# Edits to a minibinder against a histidine-containing phosphotransfer protein

The target is a histidine-containing phosphotransfer protein from rosids.

Target sequence: MATQASLDQQLLEIINYMEQEGIVDHHFKIVRSLKEATSPFFFAELIPTYCSDARLIIKELTNSLGQNNIDYNQLDNLCLKLKGGTSCLGACRMANACAEFRHAIDEKSKDGCVTMLNTIKEEFLVLQDNLDNILELEKRIISHVSKDS

Starting binder sequence: MSERFKRIAAIMAIELVERIEKGEMEPTDDVIELIEIPYDVVFPPADEEERKKLEKIKKELIERLRQ

Here is the predicted structure of the unmutated complex.
Amino acid sequence: MATQASLDQQLLEIINYMEQEGIVDHHFKIVRSLKEATSPFFFAELIPTYCSDARLIIKELTNSLGQNNIDYNQLDNLCLKLKGGTSCLGACRMANACAEFRHAIDEKSKDGCVTMLNTIKEEFLVLQDNLDNILELEKRIISHVSKDS
Amino acid sequence: MSERFKRIAAIMAIELVERIEKGEMEPTDDVIELIEIPYDVVFPPADEEERKKLEKIKKELIERLRQ
């Protein structure tokens, strides 16, 4: 049975790994710290909300890029939304992929867009896997604190 | 991004500003960037005119925080 201190250490180890790999930057820890002034559920709510929205936007990007006539304005609007949400987490590696996708849009390069969308998808899977592990630990931490109150 | 996500992002920006104003957090470049990003998420500009208004609001906020 893990204590709260042990759960916090496990969560910190995942965050340190993500920072070492560049998956997130220092913003991520700042974002999590906001639970202290807002709600103990802040971070546990943020993670699944982001993942659900990001999955939908990536699906919409895929569908839009598969059209006979590519609407590059639509692609850019969708990518800006994804980049913004991703940046709110400090997920800098995926946010950089979004920026490269926008560069391909500026060139109106379908091949460039397909390449960078695949990169975005790969980065999202890596980010989501790590966020899922963090969410599990965060929920256990919240449950432990609630029992102590 | 969903309305739920926009609400969470707005809370992030408000709380960071409050921590800076209370002297509990330094207005470093990293923190300022994290305040600016939610503004784009919450208030996505529909055109260039709205984008310019948003940039002015962000600039004025940042200037106040760094004083």

All structures and all effects of sequence changes described here are computed predictions, not measurements.

## Binder helix 2 and the middle of helix 1

The first candidate models Y to F at position 39, which appears to enhance binding to the target. Neither ring keeps steady contact with the target from this site in binder helix 2, but binder E33 gains a hydrogen bond to target H27. Removing the hydroxyl may subtly change how the helix sits, an indirect effect at most. The edit is carried forward in the running best.

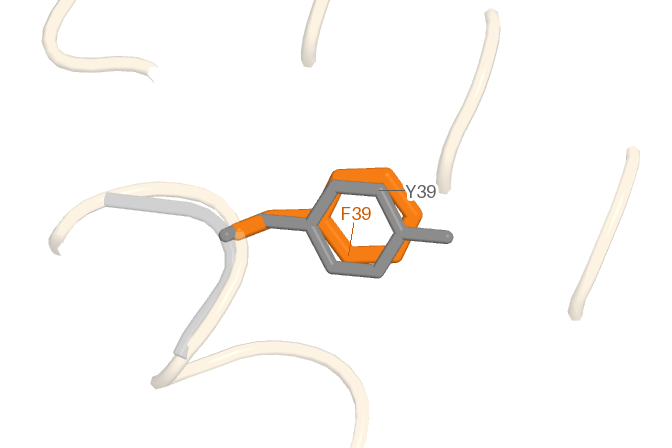
Y to F at binder position 39, with no target residue close enough to draw; close-ups show the old side chain in gray, the new one in orange and target residues in blue. Only one of the repeated predictions is pictured each time, with dashes for its possible hydrogen bonds; the text goes by what most predictions agree on, which may be fewer bonds.

One would expect the variant with M to K at position 12 to bind much more weakly than the running best. Binder M12, in helix 1, lies against target V31, L34 and C88, whereas the lysine variant cannot be placed reliably on the target. The likely cause is the cost of burying a charge in this nonpolar patch. M12 stays.

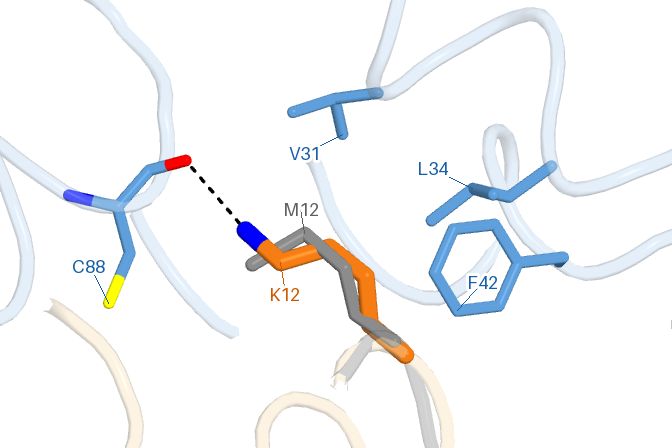
M to K at binder position 12, with target V31, L34, F42 and C88.

L to E at position 16 seems to diminish predicted affinity sharply. Binder L16, one helical turn further along, makes a hydrophobic contact with target L34, and with glutamate the binding geometry becomes uncertain. A carboxylate would give up water here and gain little from a leucine neighbor. L16 stays.

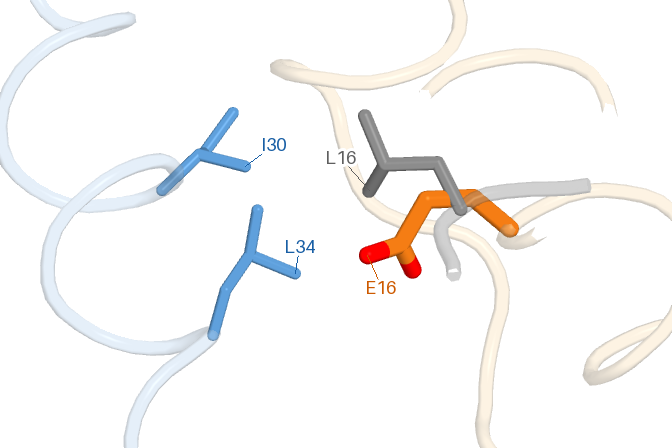
L to E at binder position 16, overlaid on the earlier design's pose, with target I30 and L34.

Modeled next is M to L at position 12, which appears to impair binding. Leucine still meets target V31 and L34 but no longer reaches C88. Binder I11 gains contact with target F42, and the hydrogen bond from binder E33 to target H27 disappears. Since both residues are nonpolar, the difference may lie in side-chain shape. The edit is not kept.

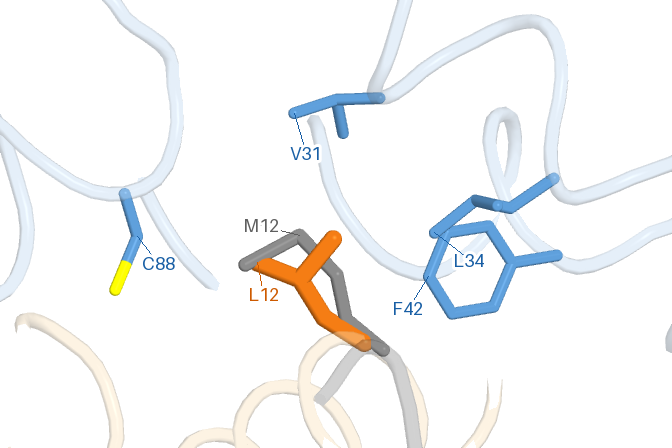
M to L at binder position 12, with target V31, L34, F42 and C88.

## The binder's N-terminus and helix 1

With F to T at position 5, one would expect far weaker binding than with the running best. The ring of binder F5, early in helix 1, nestles among target L46, T49, Y50, G85 and C88. The threonine variant yields no dependable complex. Glycine leaves room on a helix surface for a bulky partner, and a small, polar threonine probably leaves that space unfilled. F5 is retained.

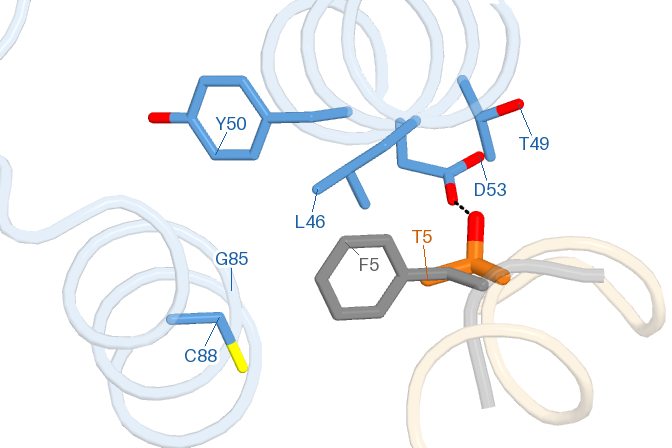
F to T at binder position 5, with target L46, T49, Y50, D53, G85 and C88.

R to L at position 4 seems to lower predicted affinity greatly. In the running best, binder R4 rests against target T49, and leucine does the same. Elsewhere, binder R19 gains a hydrogen bond to target S33 and binder L34 meets target C88, while binder E33 loses its bond to target H27.

These shifts do not explain so large a drop. In the starting design, R4 forms a salt bridge with target E45, so its charge may matter even though that bridge is not steady in the running best. R4 is retained.

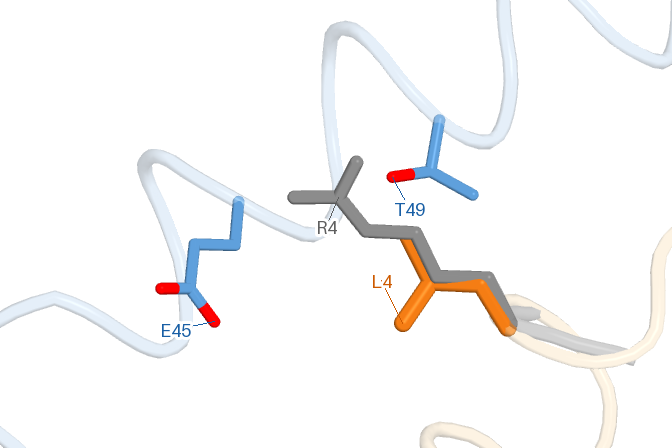
R to L at binder position 4, with target E45 and T49.

The next candidate models M to Q at position 1 and appears to bind much less well. Binder M1, in the N-terminal loop, lies among target Y50, D53, K81 and G85. Glutamine trades this packing for a hydrogen bond to the backbone of target K81, while binder R19 gains contacts with target S33 and L34. Although similar in length to methionine, the polar side chain seems a poor substitute for its nonpolar surface. M1 stays.

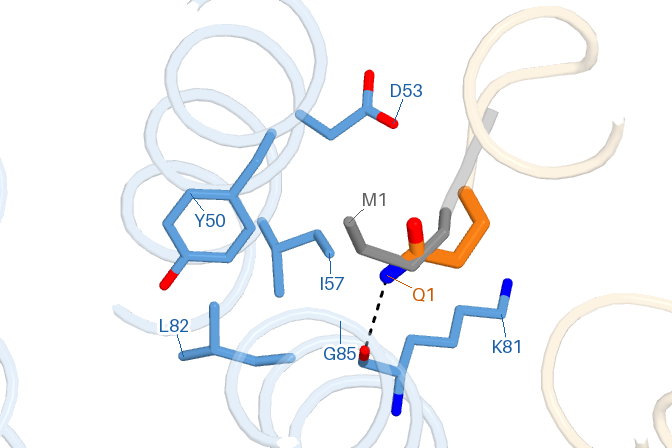
M to Q at binder position 1, with target Y50, D53, I57, K81, L82 and G85.

One would expect M to E at position 12 to weaken binding severely relative to the running best. In place of methionine's fit against target V31, L34 and C88, there is no well-defined bound arrangement. Together with the lysine candidate, this suggests that the patch disfavors charge of either sign. The edit is dropped.

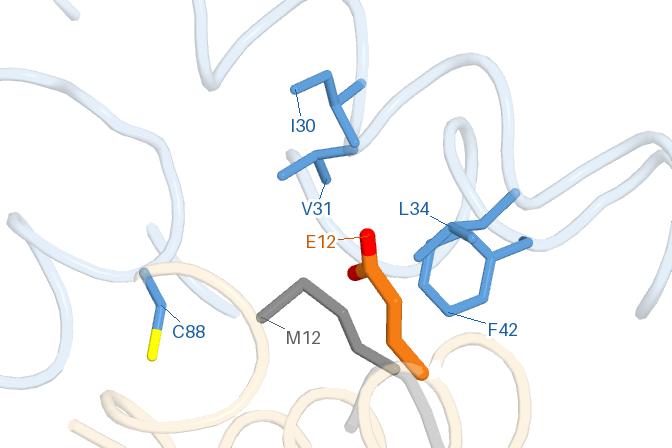
M to E at binder position 12, overlaid on the earlier design's pose, with target I30, V31, L34, F42 and C88.

M to V at position 1 seems to cut modeled affinity steeply. Valine only grazes target D53, I57 and K81 and misses Y50 and G85, both of which methionine reaches. Binder R19 gains contact with target L34. Nonpolar character alone is apparently insufficient at position 1, where length also seems to count. The running best is unchanged.

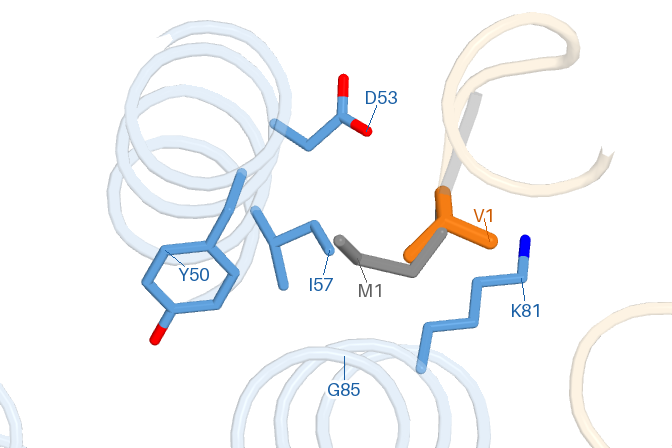
M to V at binder position 1, with target Y50, D53, I57, K81 and G85.

Here the modeled edit is M to K at position 1, and it appears to impair binding heavily. Methionine's contacts with target Y50, D53, K81 and G85 give way to an uncertain placement of the binder. Lysine has the length and might in principle pair with D53, but it would also bring a positive charge near K81. The edits at this site together suggest a need for a long, nonpolar side chain. M1 stays.

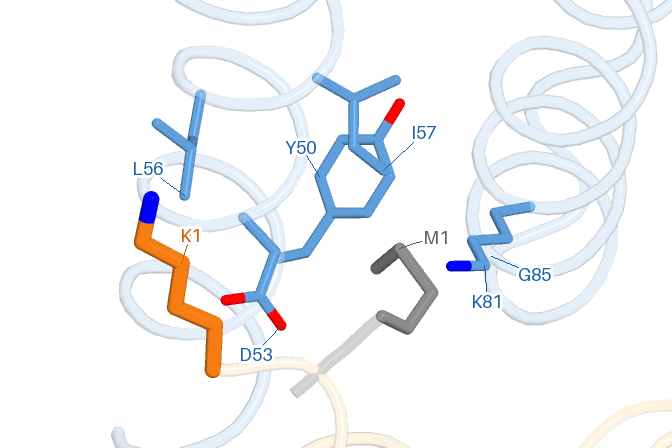
M to K at binder position 1, overlaid on the earlier design's pose, with target Y50, D53, L56, I57, K81 and G85.

## The histidine edge and the contacts of helix 1

The variant with D to N at position 30 would be expected to bind more weakly than the running best. Binder D30, in helix 2, touches and hydrogen-bonds to target H26, and also forms a backbone hydrogen bond with target H27. Asparagine keeps only the bond to H27. The two side chains are nearly alike in shape, so the carboxylate is probably the better partner for H26. D30 is retained.

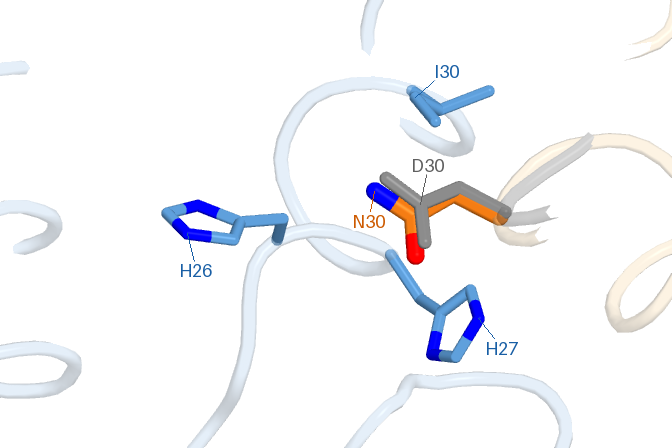
D to N at binder position 30, with target H26, H27 and I30.

F to K at position 5 seems to diminish predicted affinity drastically. Phenylalanine occupies the site formed by target L46, T49, Y50, G85 and C88, while the lysine variant has no clear position on the target. A flexible, charged chain presumably cannot replace the ring's broad nonpolar face. The edit is dropped.

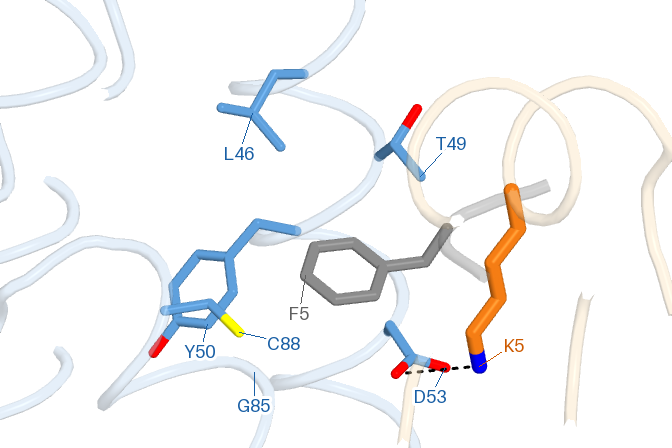
F to K at binder position 5, with target L46, T49, Y50, D53, G85 and C88.

What is modeled in this case is R to F at position 19, and it appears to weaken binding greatly. In the running best, binder R19, late in helix 1, only skims target S33, L34, E36 and A37. Phenylalanine settles against target L34 and A37, but binder E15 loses contact with those same residues. The ring may simply displace its neighbor, while also removing a positive charge near target E36. R19 stays.

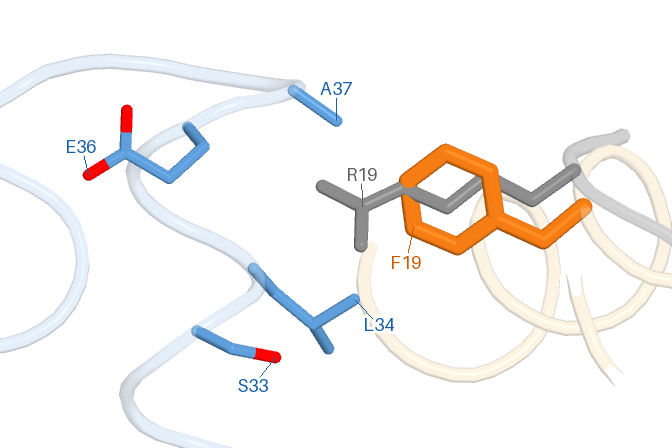
R to F at binder position 19, with target S33, L34, E36 and A37.

One would expect M to I at position 12 to give tighter binding than the running best. Isoleucine contacts target V31 and L34 and lets go of C88. Binder I11 gains target F42, and binder R19 hydrogen-bonds to target S33. Meanwhile, binder E15 loses target A37, and binder E33 loses its bond to target H27.

Leucine has the same direct partners yet fares worse than methionine, so those contacts do not explain the gain. Isoleucine branches closer to the backbone, which may suit the patch better. I12 joins F39 in the new running best.

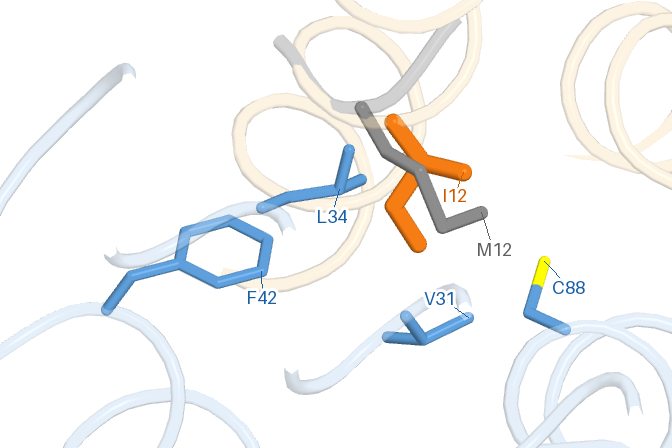
M to I at binder position 12, with target V31, L34, F42 and C88.

F to L at position 5 seems to reduce modeled affinity by a wide margin. Leucine touches target T49 and D53 but gives up L46, Y50, G85 and C88. Binder M1 also loses target D53 and G85, and binder P38 loses target C88, although binder I12 gains target F42. This spreading loss suggests that the ring helps seat neighboring parts of the binder, a role the smaller nonpolar side chain cannot fill. F5 is retained.

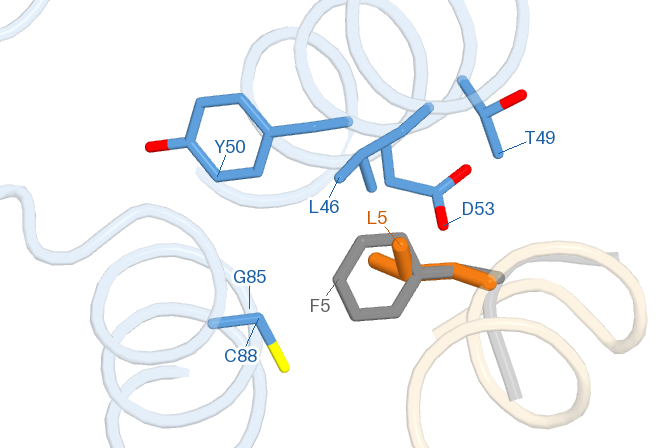
F to L at binder position 5, with target L46, T49, Y50, D53, G85 and C88.

## The nonpolar faces of both binder helices

The candidate modeling I to V at position 8 appears to impair binding. Binder I8, in helix 1, touches target F42, E45, L46 and T49, whereas valine keeps only F42 and L46. Valine has the same branching but is a carbon shorter, which probably accounts for the lost reach. I8 stays.

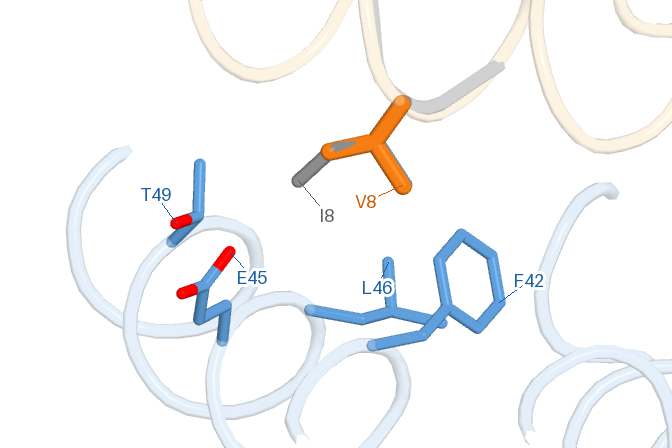
I to V at binder position 8, with target F42, E45, L46 and T49.

Compared with the running best, the variant with P to M at position 38 would be expected to bind more tightly. Both residues contact target C88 from binder helix 2. With methionine, binder V41 also meets C88, and binder I12 shifts from target V31 to F42. Binder I11 loses target F42, and binder R19 loses a hydrogen bond to the backbone of target S33.

Proline lacks the backbone NH that a helix uses for hydrogen bonding. Replacing it with a flexible, helix-friendly residue may let helix 2 settle better against the target. M38 is carried forward with F39 and I12.

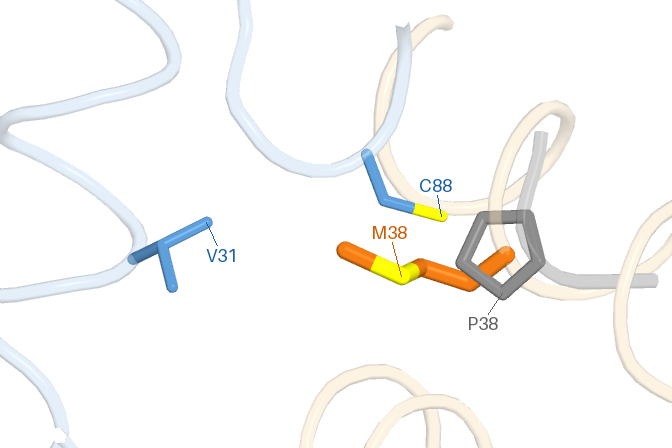
P to M at binder position 38, with target V31 and C88.

L to M at position 16 seems to leave predicted affinity about the same. Methionine preserves the contact with target L34, although binder I8 loses touch with target F42. Set beside the glutamate candidate, this suggests that position 16 needs nonpolar character more than an exact shape. The running best keeps L16.

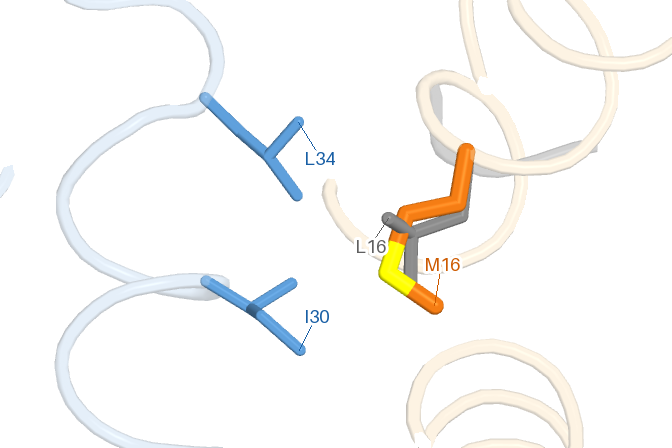
L to M at binder position 16, with target I30 and L34.

## The complete interface

The best design overall combines Y to F at position 39, M to I at position 12 and P to M at position 38. Its interface is modeled with confidence, and it is predicted to bind far better than the starting design.

Final binder sequence: MSERFKRIAAIIAIELVERIEKGEMEPTDDVIELIEIMFDVVFPPADEEERKKLEKIKKELIERLRQ

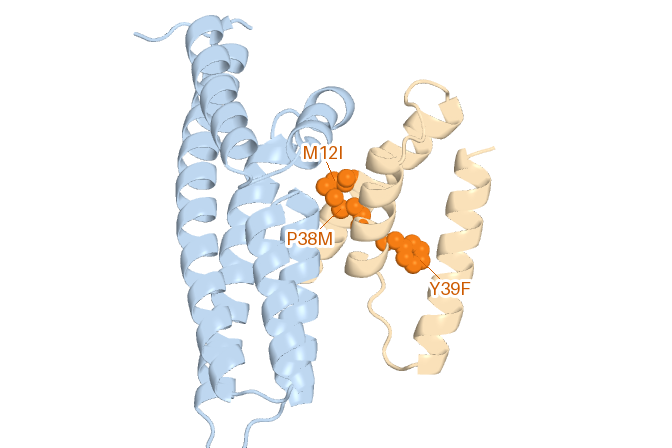
The final complex, with the target in pale blue, the binder in pale orange and the side chains that differ from the start as orange spheres.

The predictions favor a binder that lays well-fitted nonpolar side chains across the target's helices. At position 1 they favor long, nonpolar methionine, reaching target Y50 and G85, and at position 5 an aromatic ring among target L46, T49, Y50, G85 and C88. Isoleucine is preferred at position 8, against target F42, E45, L46 and T49, and at position 12, against target L34 and F42. Position 16 accepts leucine or methionine beside target L34. In helix 2, methionine is favored over proline next to target C88, and phenylalanine over tyrosine at position 39, away from direct contact.

Around this core, the predictions favor keeping charged residues: binder R4 near target E45, binder D30 against target H26, and binder R19 at the rim near target S33 and E36. They disfavor charge at binder positions 1, 5, 12 and 16, smaller side chains at 1, 5 and 8, leucine at 12, and the nonpolar replacements tried for the arginines at 4 and 19.